Interviewer: The target is a DUF4440 domain-containing protein from Gammaproteobacteria: MEIFKELKELEESLWIETTRFDHTYMNNILDPDFFEFGRSGKIYSRSEVLSHEYQEILAKIPLENFKVHNISHSVKQVTYISEVGKEKLRANRNSIWILKRNKWLLKFHQGTPCF

The starting nanobody, numbered sequentially, is: EVQLVESGGGLVQPGGSLRLSCAASGFNFGRYYMSWVRQAPGKGLEWIGVIGLLGTTDYNPSLKSLVTISRDNSKNTLYLQMNSLRAEDTATYYCARGYPNRSSVSLLGLDIWGQGTTVTVSS

This is the structural model for those sequences.
């Protein structure tokens, strides 16, 4: 599968309730050192992200303006605009994906509110 | 036990259509990239295509116009729709499991294979 299609599907899985709140799935996809700058400005650890209880996301799929930026063979950056919830809250998003042991792992995620 | 079982093969006339099924058991099917592969008599393995967790597909360019891969995660089933079949599409068709968070590039990374189902295209 093309890297663009593959990373887009992996990133979108973070916005779908059935994958996002599947602990086994998320545990397999998050790098051991994963952390996140949330859209609120809070920093979330890997364990905090894994411990979130189910809640509706209601994310717009497909992700708007999705781009893959080549950093190296084993490191890709994706950028897009998220839109979530009944209020259609928007944010600029940035994720770093790394290839380890022939698997893509999410290393870092950041959201910044759009004004 | 992890298993993949293909079905739906048989004899079909040239120009005909056929849908193959692959029933998965013993693992979380909805979390895996899944592939179809075929082997014509006396030939090597030929990768057909792959489908991701959310239904994104990619195909062997030489087969792209002839095939459609789909999945039903609620039934743990992978499908291959084939149209406008030709004698050269006579083969044993296999489904195969990839990685949970990486698609296979061709045959690499396919760890579990079904036994195959045979399609014969003949008048």
């Amino acid at each position: 599968m093309e890297i663009f299609k593959e990373l887009k599907e992996l990133e979108e899985s973070l916005w779908i309730e059935t994958t996002r709140f599947d602990h086994t799935y998320m545990n397999n996809i998050l790098d051991p050192d994963f952390f996140e700058f949330g859209r609120s400005g809070k920093i979330y650890s890997r364990s905090e992200v894994l411990s979130h209880e189910y809640q509706e996301i209601l994310a717009k799929i497909p992700l708007e303006n999705f781009k893959v930026h080549n950093i190296s063979h084993s490191v890709k950056q994706v950028t897009y605009i998220s839109e979530v919830g009944k209020e259609k809250l928007r944010a600029n998003r940035n994720s770093i994906w790394i290839l380890k042991r022939n698997k893509w792992l999410l290393k870092f995620h950041q959201g910044t509110p759009c004004f | 036990e992890v298993q993949l079982v293909e079905s739906g093969g048989g004899l079909v006339q040239p120009g005909g259509s056929l849908r193959l099924s692959c029933a998965a058991s013993g693992f979380n099917f909805g979390r895996y990239y899944m592939s179809w592969v075929r082997q014509a008599p006396g030939k090597g393995l030929e990768w057909i295509g792959v489908i991701g967790l959310l239904g994104t597909t990619d195909y062997n360019p030489s087969l792209k116009s002839l095939v459609t891969i789909s999945r039903d995660n609620s039934k743990n089933t992978l499908y291959l729709q084939m149209n406008s079949l030709r004698a050269e599409d006579t083969a044993t068709y296999y489904c195969a499991r990839g990685y949970p968070n990486r698609s296979s590039v061709s045959l690499l990374g396919l760890d579990i294979w079904g036994q195959g189902t045979t399609v014969t295209v003949s008048s």

Designer: All structures and outcomes here are computed predictions, untested by experiment.

Interviewer: What does G52H do in the binder's CDR2?

Designer: It ranks lower than the start, which stays the incumbent. G52 only grazes target M1 and E9. The mutant has no reliably predicted pose, so contacts cannot explain the drop.

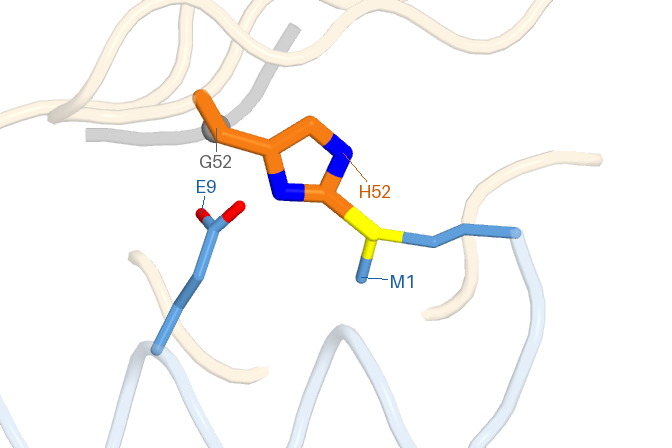
G52H beside target M1 and E9, with the old side chain gray, the new one orange and target residues blue. These views use one predicted model apiece and draw its polar contacts as dashes; the description keeps to bonds found in a majority of the models.

Interviewer: And N101F, in CDR3?

Designer: The calculation disfavors it. Binder N101 rests against target L10, I29 and K103, and hydrogen-bonds to the backbone of target W104 through both its backbone and its side chain. Phenylalanine cannot make that side-chain bond, which may matter, though the mutant's placement is uncertain.

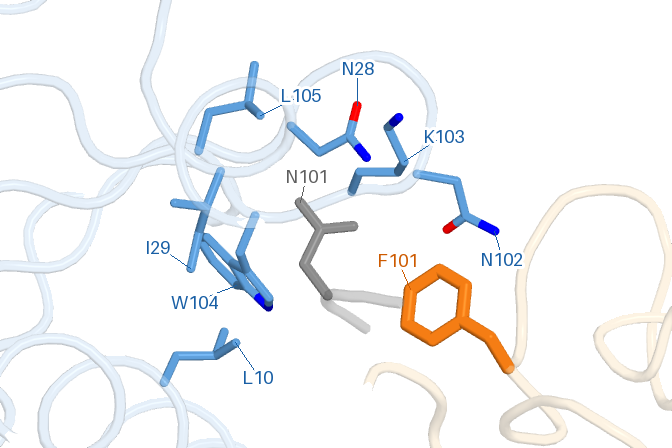
N101F laid onto the earlier design's pose, near target L10, I29, K103 and W104.

Interviewer: What about N101R?

Designer: That also ranks lower. Arginine can donate hydrogen bonds, but may be too long to reproduce asparagine's bond to target W104. Without a dependable pose, that remains a guess.

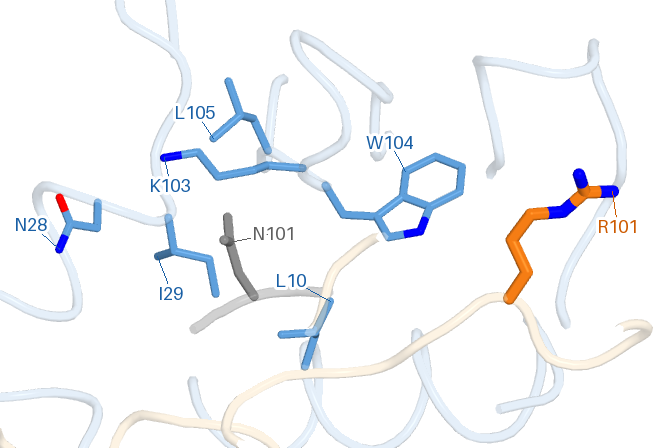
N101R laid onto the earlier design's pose, among target L10, I29, K103 and W104.

Interviewer: How does Y99E fare?

Designer: It ranks higher and becomes the incumbent. In CDR3, the tyrosine has no lasting contact with the target, whereas glutamate forms a salt bridge with target K103. Binder N101 also gains a hydrogen bond to target N28. Pairing with the positive lysine is the likely benefit.

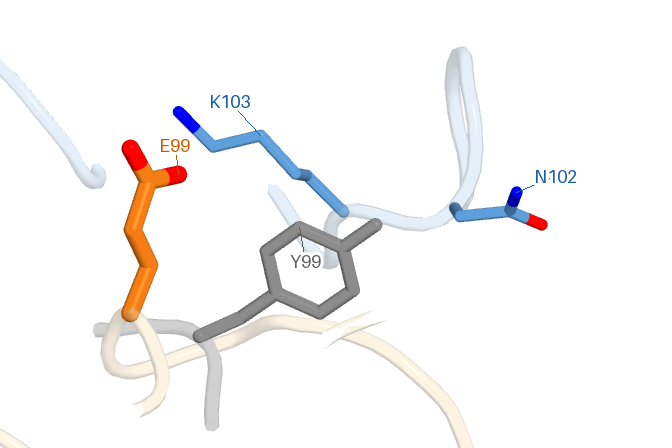
Y99E with target N102 and K103.

Interviewer: What happens with L53F in CDR2?

Designer: It is computed to be unfavorable. Both residues make a backbone hydrogen bond to target E9 and lie against target Y25. The ring also reaches target S13 and T19, but binder R31 loses its contact with Y25. The extra bulk may disturb its neighbors.

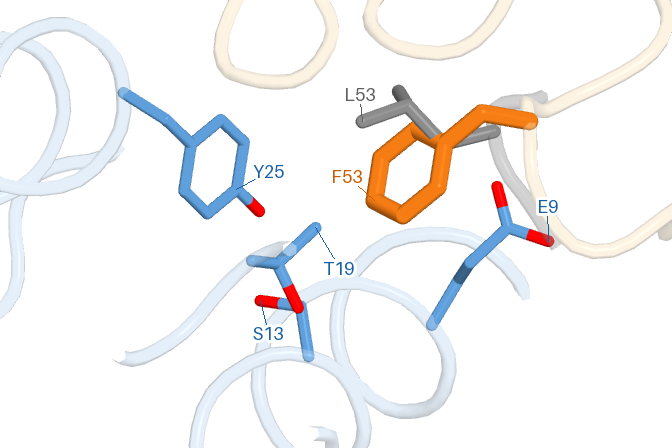
L53F with target E9, S13, T19 and Y25.

Interviewer: And G52L?

Designer: The calculation favors it, so it joins Y99E in the incumbent. Leucine settles against target M1 and E9, which glycine hardly reaches. Binder V50 and T56 give up contact with M1, and binder R31 with target Y25, but filling this space apparently compensates. Since histidine ranks lower on the starting design, a flexible, nonpolar side chain may matter more than added size alone.

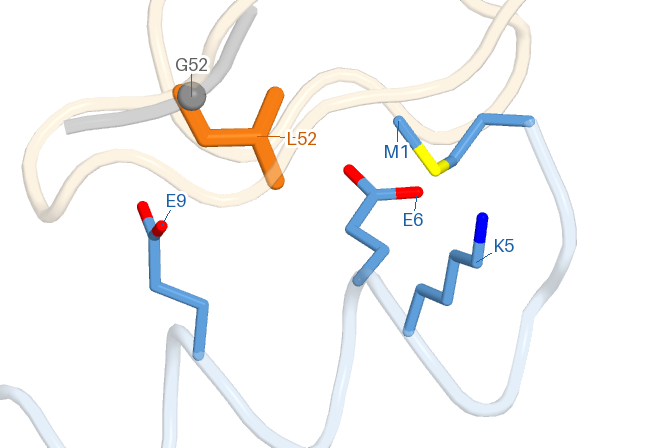
G52L with target M1, K5, E6 and E9.

Interviewer: What does L54H do, further along that loop?

Designer: This mutant ranks lower. Leucine contacts target E9, E12, S13 and I16. Histidine trades E12 for packing and a hydrogen bond with target T19. Binder S104 gains a backbone bond to target E6, while binder G55 loses one to E9. The new polar contacts seem not to repay what is lost around E9 and E12.

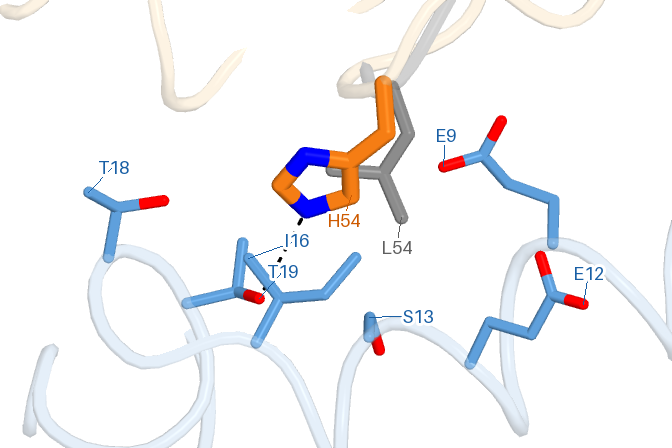
L54H with target E9, E12, S13, I16 and T19.

Interviewer: How about N101Y?

Designer: It ranks far lower. Tyrosine lies against target Y25, N28, I29 and K103, but loses the contact with target L10 and the hydrogen bonds to target N28 and W104. Aromatic bulk looks like a poor substitute for a small amide that bonds to the edge of a strand.

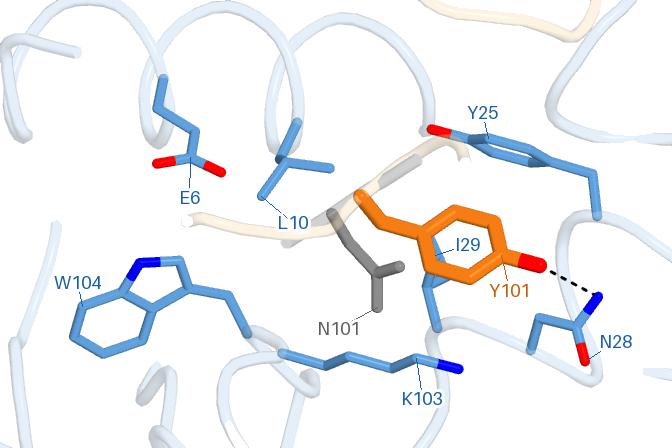
N101Y with target L10, Y25, N28, I29, K103 and W104.

Interviewer: In CDR1, what comes of R31A?

Designer: It is strongly favored by the calculation and is carried forward. Arginine makes a salt bridge with target D22 and touches target T24, while alanine sits against target Y25. The binder's own N28 now hydrogen-bonds to D22 and the backbone of target T18, so I infer that the smaller residue lets the loop approach differently. Elsewhere, binder T56 regains target M1, binder L54 leaves target S13, and binder T57 loses its backbone bond to target K5.

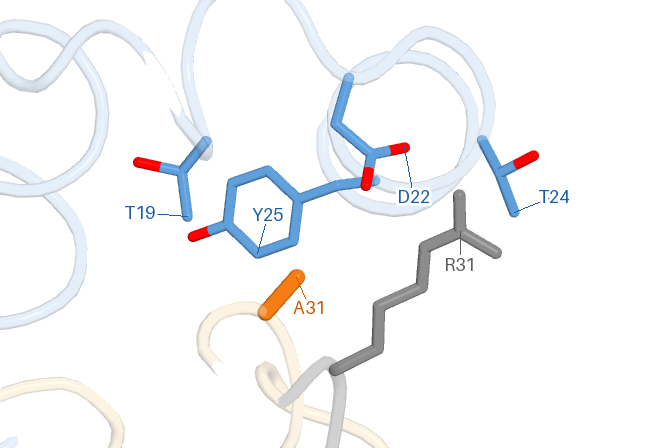
R31A with target T19, D22, T24 and Y25.

Interviewer: What does N101F do on this incumbent?

Designer: It is computed to be strongly unfavorable. Phenylalanine keeps the backbone-to-backbone bond with target W104 and contacts target L10, N28 and I29. The side-chain bonds to target N28 and W104 disappear, as does packing against target K103. That again suggests the amide itself matters.

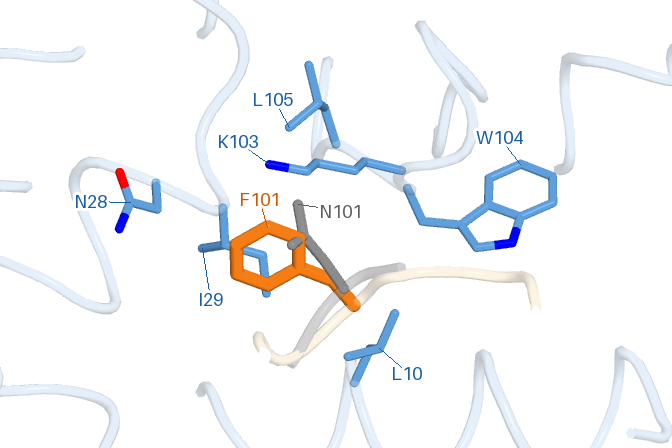
N101F with target L10, N28, I29, K103 and W104.

Interviewer: And N28P, in the binder's CDR1?

Designer: The calculation disfavors it. Asparagine's hydrogen bonds to target T18 and D22 vanish, and proline merely brushes D22. Proline has no hydrogen-bond donor and restricts the backbone, either of which could contribute.

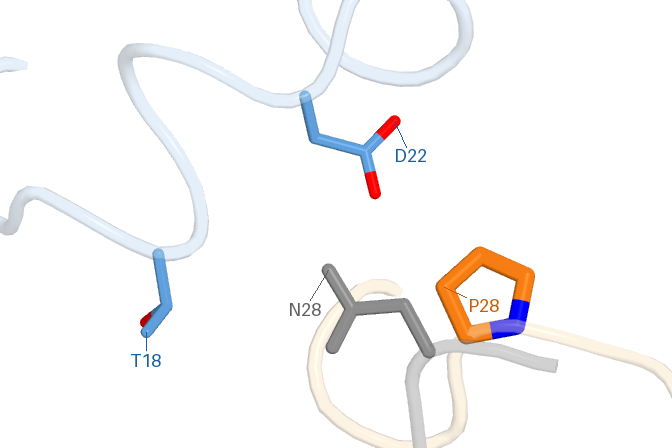
Binder N28P with target T18 and D22.

Interviewer: How does E99D compare?

Designer: It ranks lower. Aspartate keeps the salt bridge with target K103 and even adds packing against it, so the contacts do not explain the result. Glutamate's longer reach might allow a more comfortable geometry.

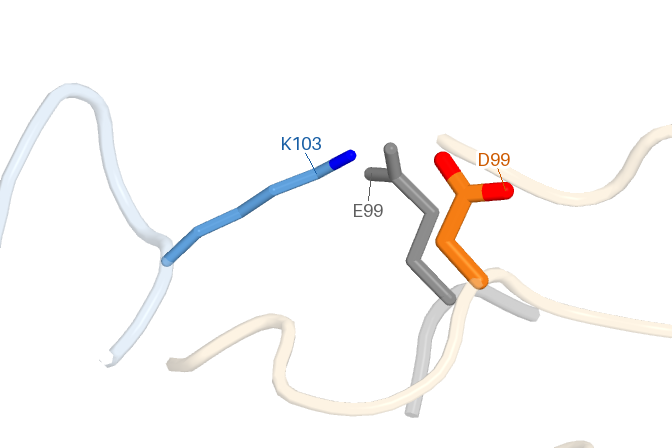
E99D with target K103.

Interviewer: What about its neighbor, P100G?

Designer: The ranking is essentially unchanged, and the incumbent keeps proline. Proline rests on target Y25, while glycine only skims target L10 and Y25. Binder L52 gains contact with target E6, binder N101 loses contact with target K103, and binder R102 comes near that similarly charged lysine. These shifts may offset one another.

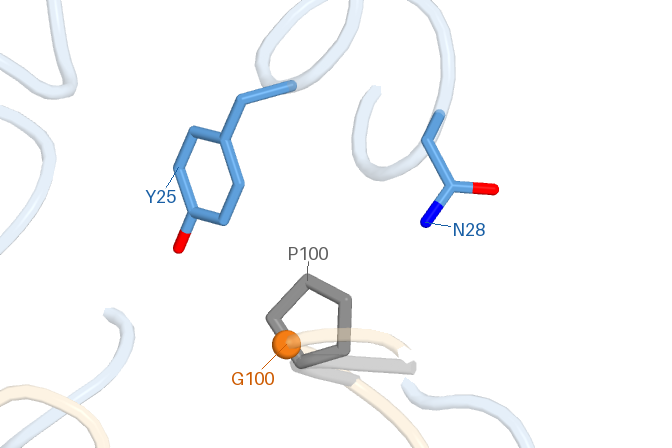
P100G with target Y25 and N28.

Interviewer: And G30Q in CDR1?

Designer: It comes out about level and is not kept. Glycine grazes target T19, and glutamine only brushes target I16, T18 and T19. Binder S103 gains a hydrogen bond to the backbone of target N102, without evident benefit. Position 30 appears peripheral.

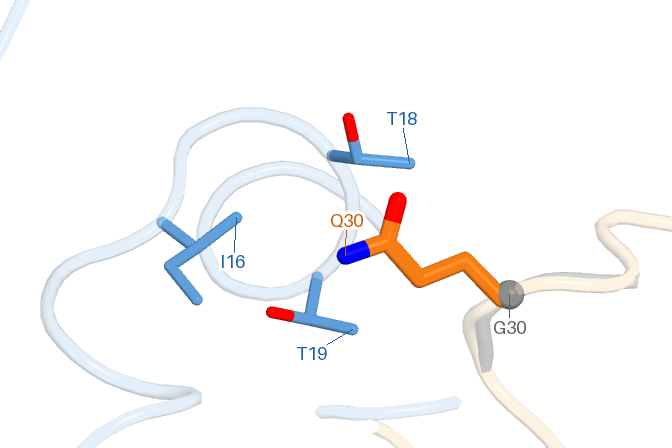
G30Q with target I16, T18 and T19.

Interviewer: What happens with A31F?

Designer: The mutant ranks far lower. The ring keeps contact with target Y25 and adds target T19 and D22, while binder L54 regains target S13. However, binder N28 loses its bonds to target T18 and D22, and binder P100 comes off Y25. Like arginine, phenylalanine probably takes up room that binder N28 needs.

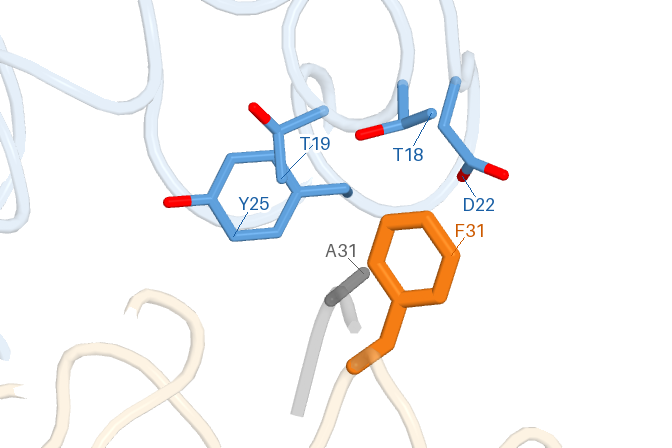
A31F with target T18, T19, D22 and Y25.

Interviewer: How does L54V fare?

Designer: It is disfavored by the calculation. Valine retains the backbone bond to target E9 and packing against target E9 and I16, but no longer reaches target E12. Histidine loses that contact too, which suggests that leucine's shape suits this stretch of helix.

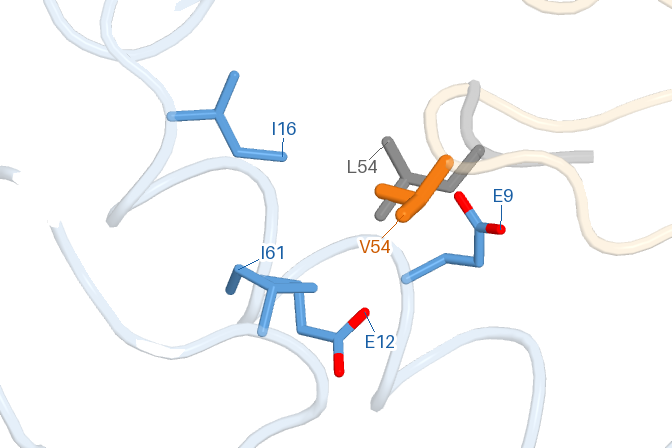
L54V with target E9, E12 and I16.

Interviewer: Which design ranks highest overall?

Designer: The one carrying R31A, G52L and Y99E. It ranks far higher than the start, and its interface is confidently predicted. Its sequence is: EVQLVESGGGLVQPGGSLRLSCAASGFNFGAYYMSWVRQAPGKGLEWIGVILLLGTTDYNPSLKSLVTISRDNSKNTLYLQMNSLRAEDTATYYCARGEPNRSSVSLLGLDIWGQGTTVTVSS

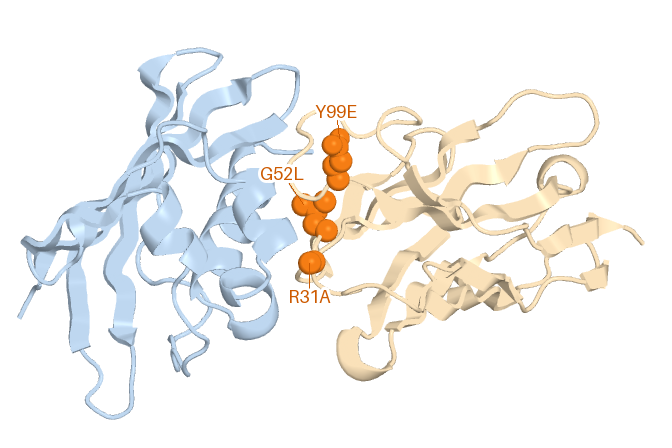
The whole final complex, with the target pale blue, the binder pale orange and the side chains that differ from the start as orange spheres.

Interviewer: What does this target want from a binder?

Designer: In CDR3, the predictions favor asparagine at 101, hydrogen-bonded to target N28 and the W104 backbone, and glutamate at 99, paired with target K103. In CDR2, they favor leucines at 52, 53 and 54, which together cover target M1, E9, E12, I16 and Y25, while the binder backbone from 53 to 56 hydrogen-bonds to E9. In CDR1, they favor a small alanine at 31 against target Y25, with asparagine at 28 bonding to target T18 and D22. Binder positions 30 and 100 tolerate the edits tried.

The predictions argue against bulky side chains at 31 or 101, histidine at 52 or 54, phenylalanine at 53, proline at 28, and shortening the side chain at 54 or 99. Extra contacts tend not to help when they displace existing hydrogen bonds.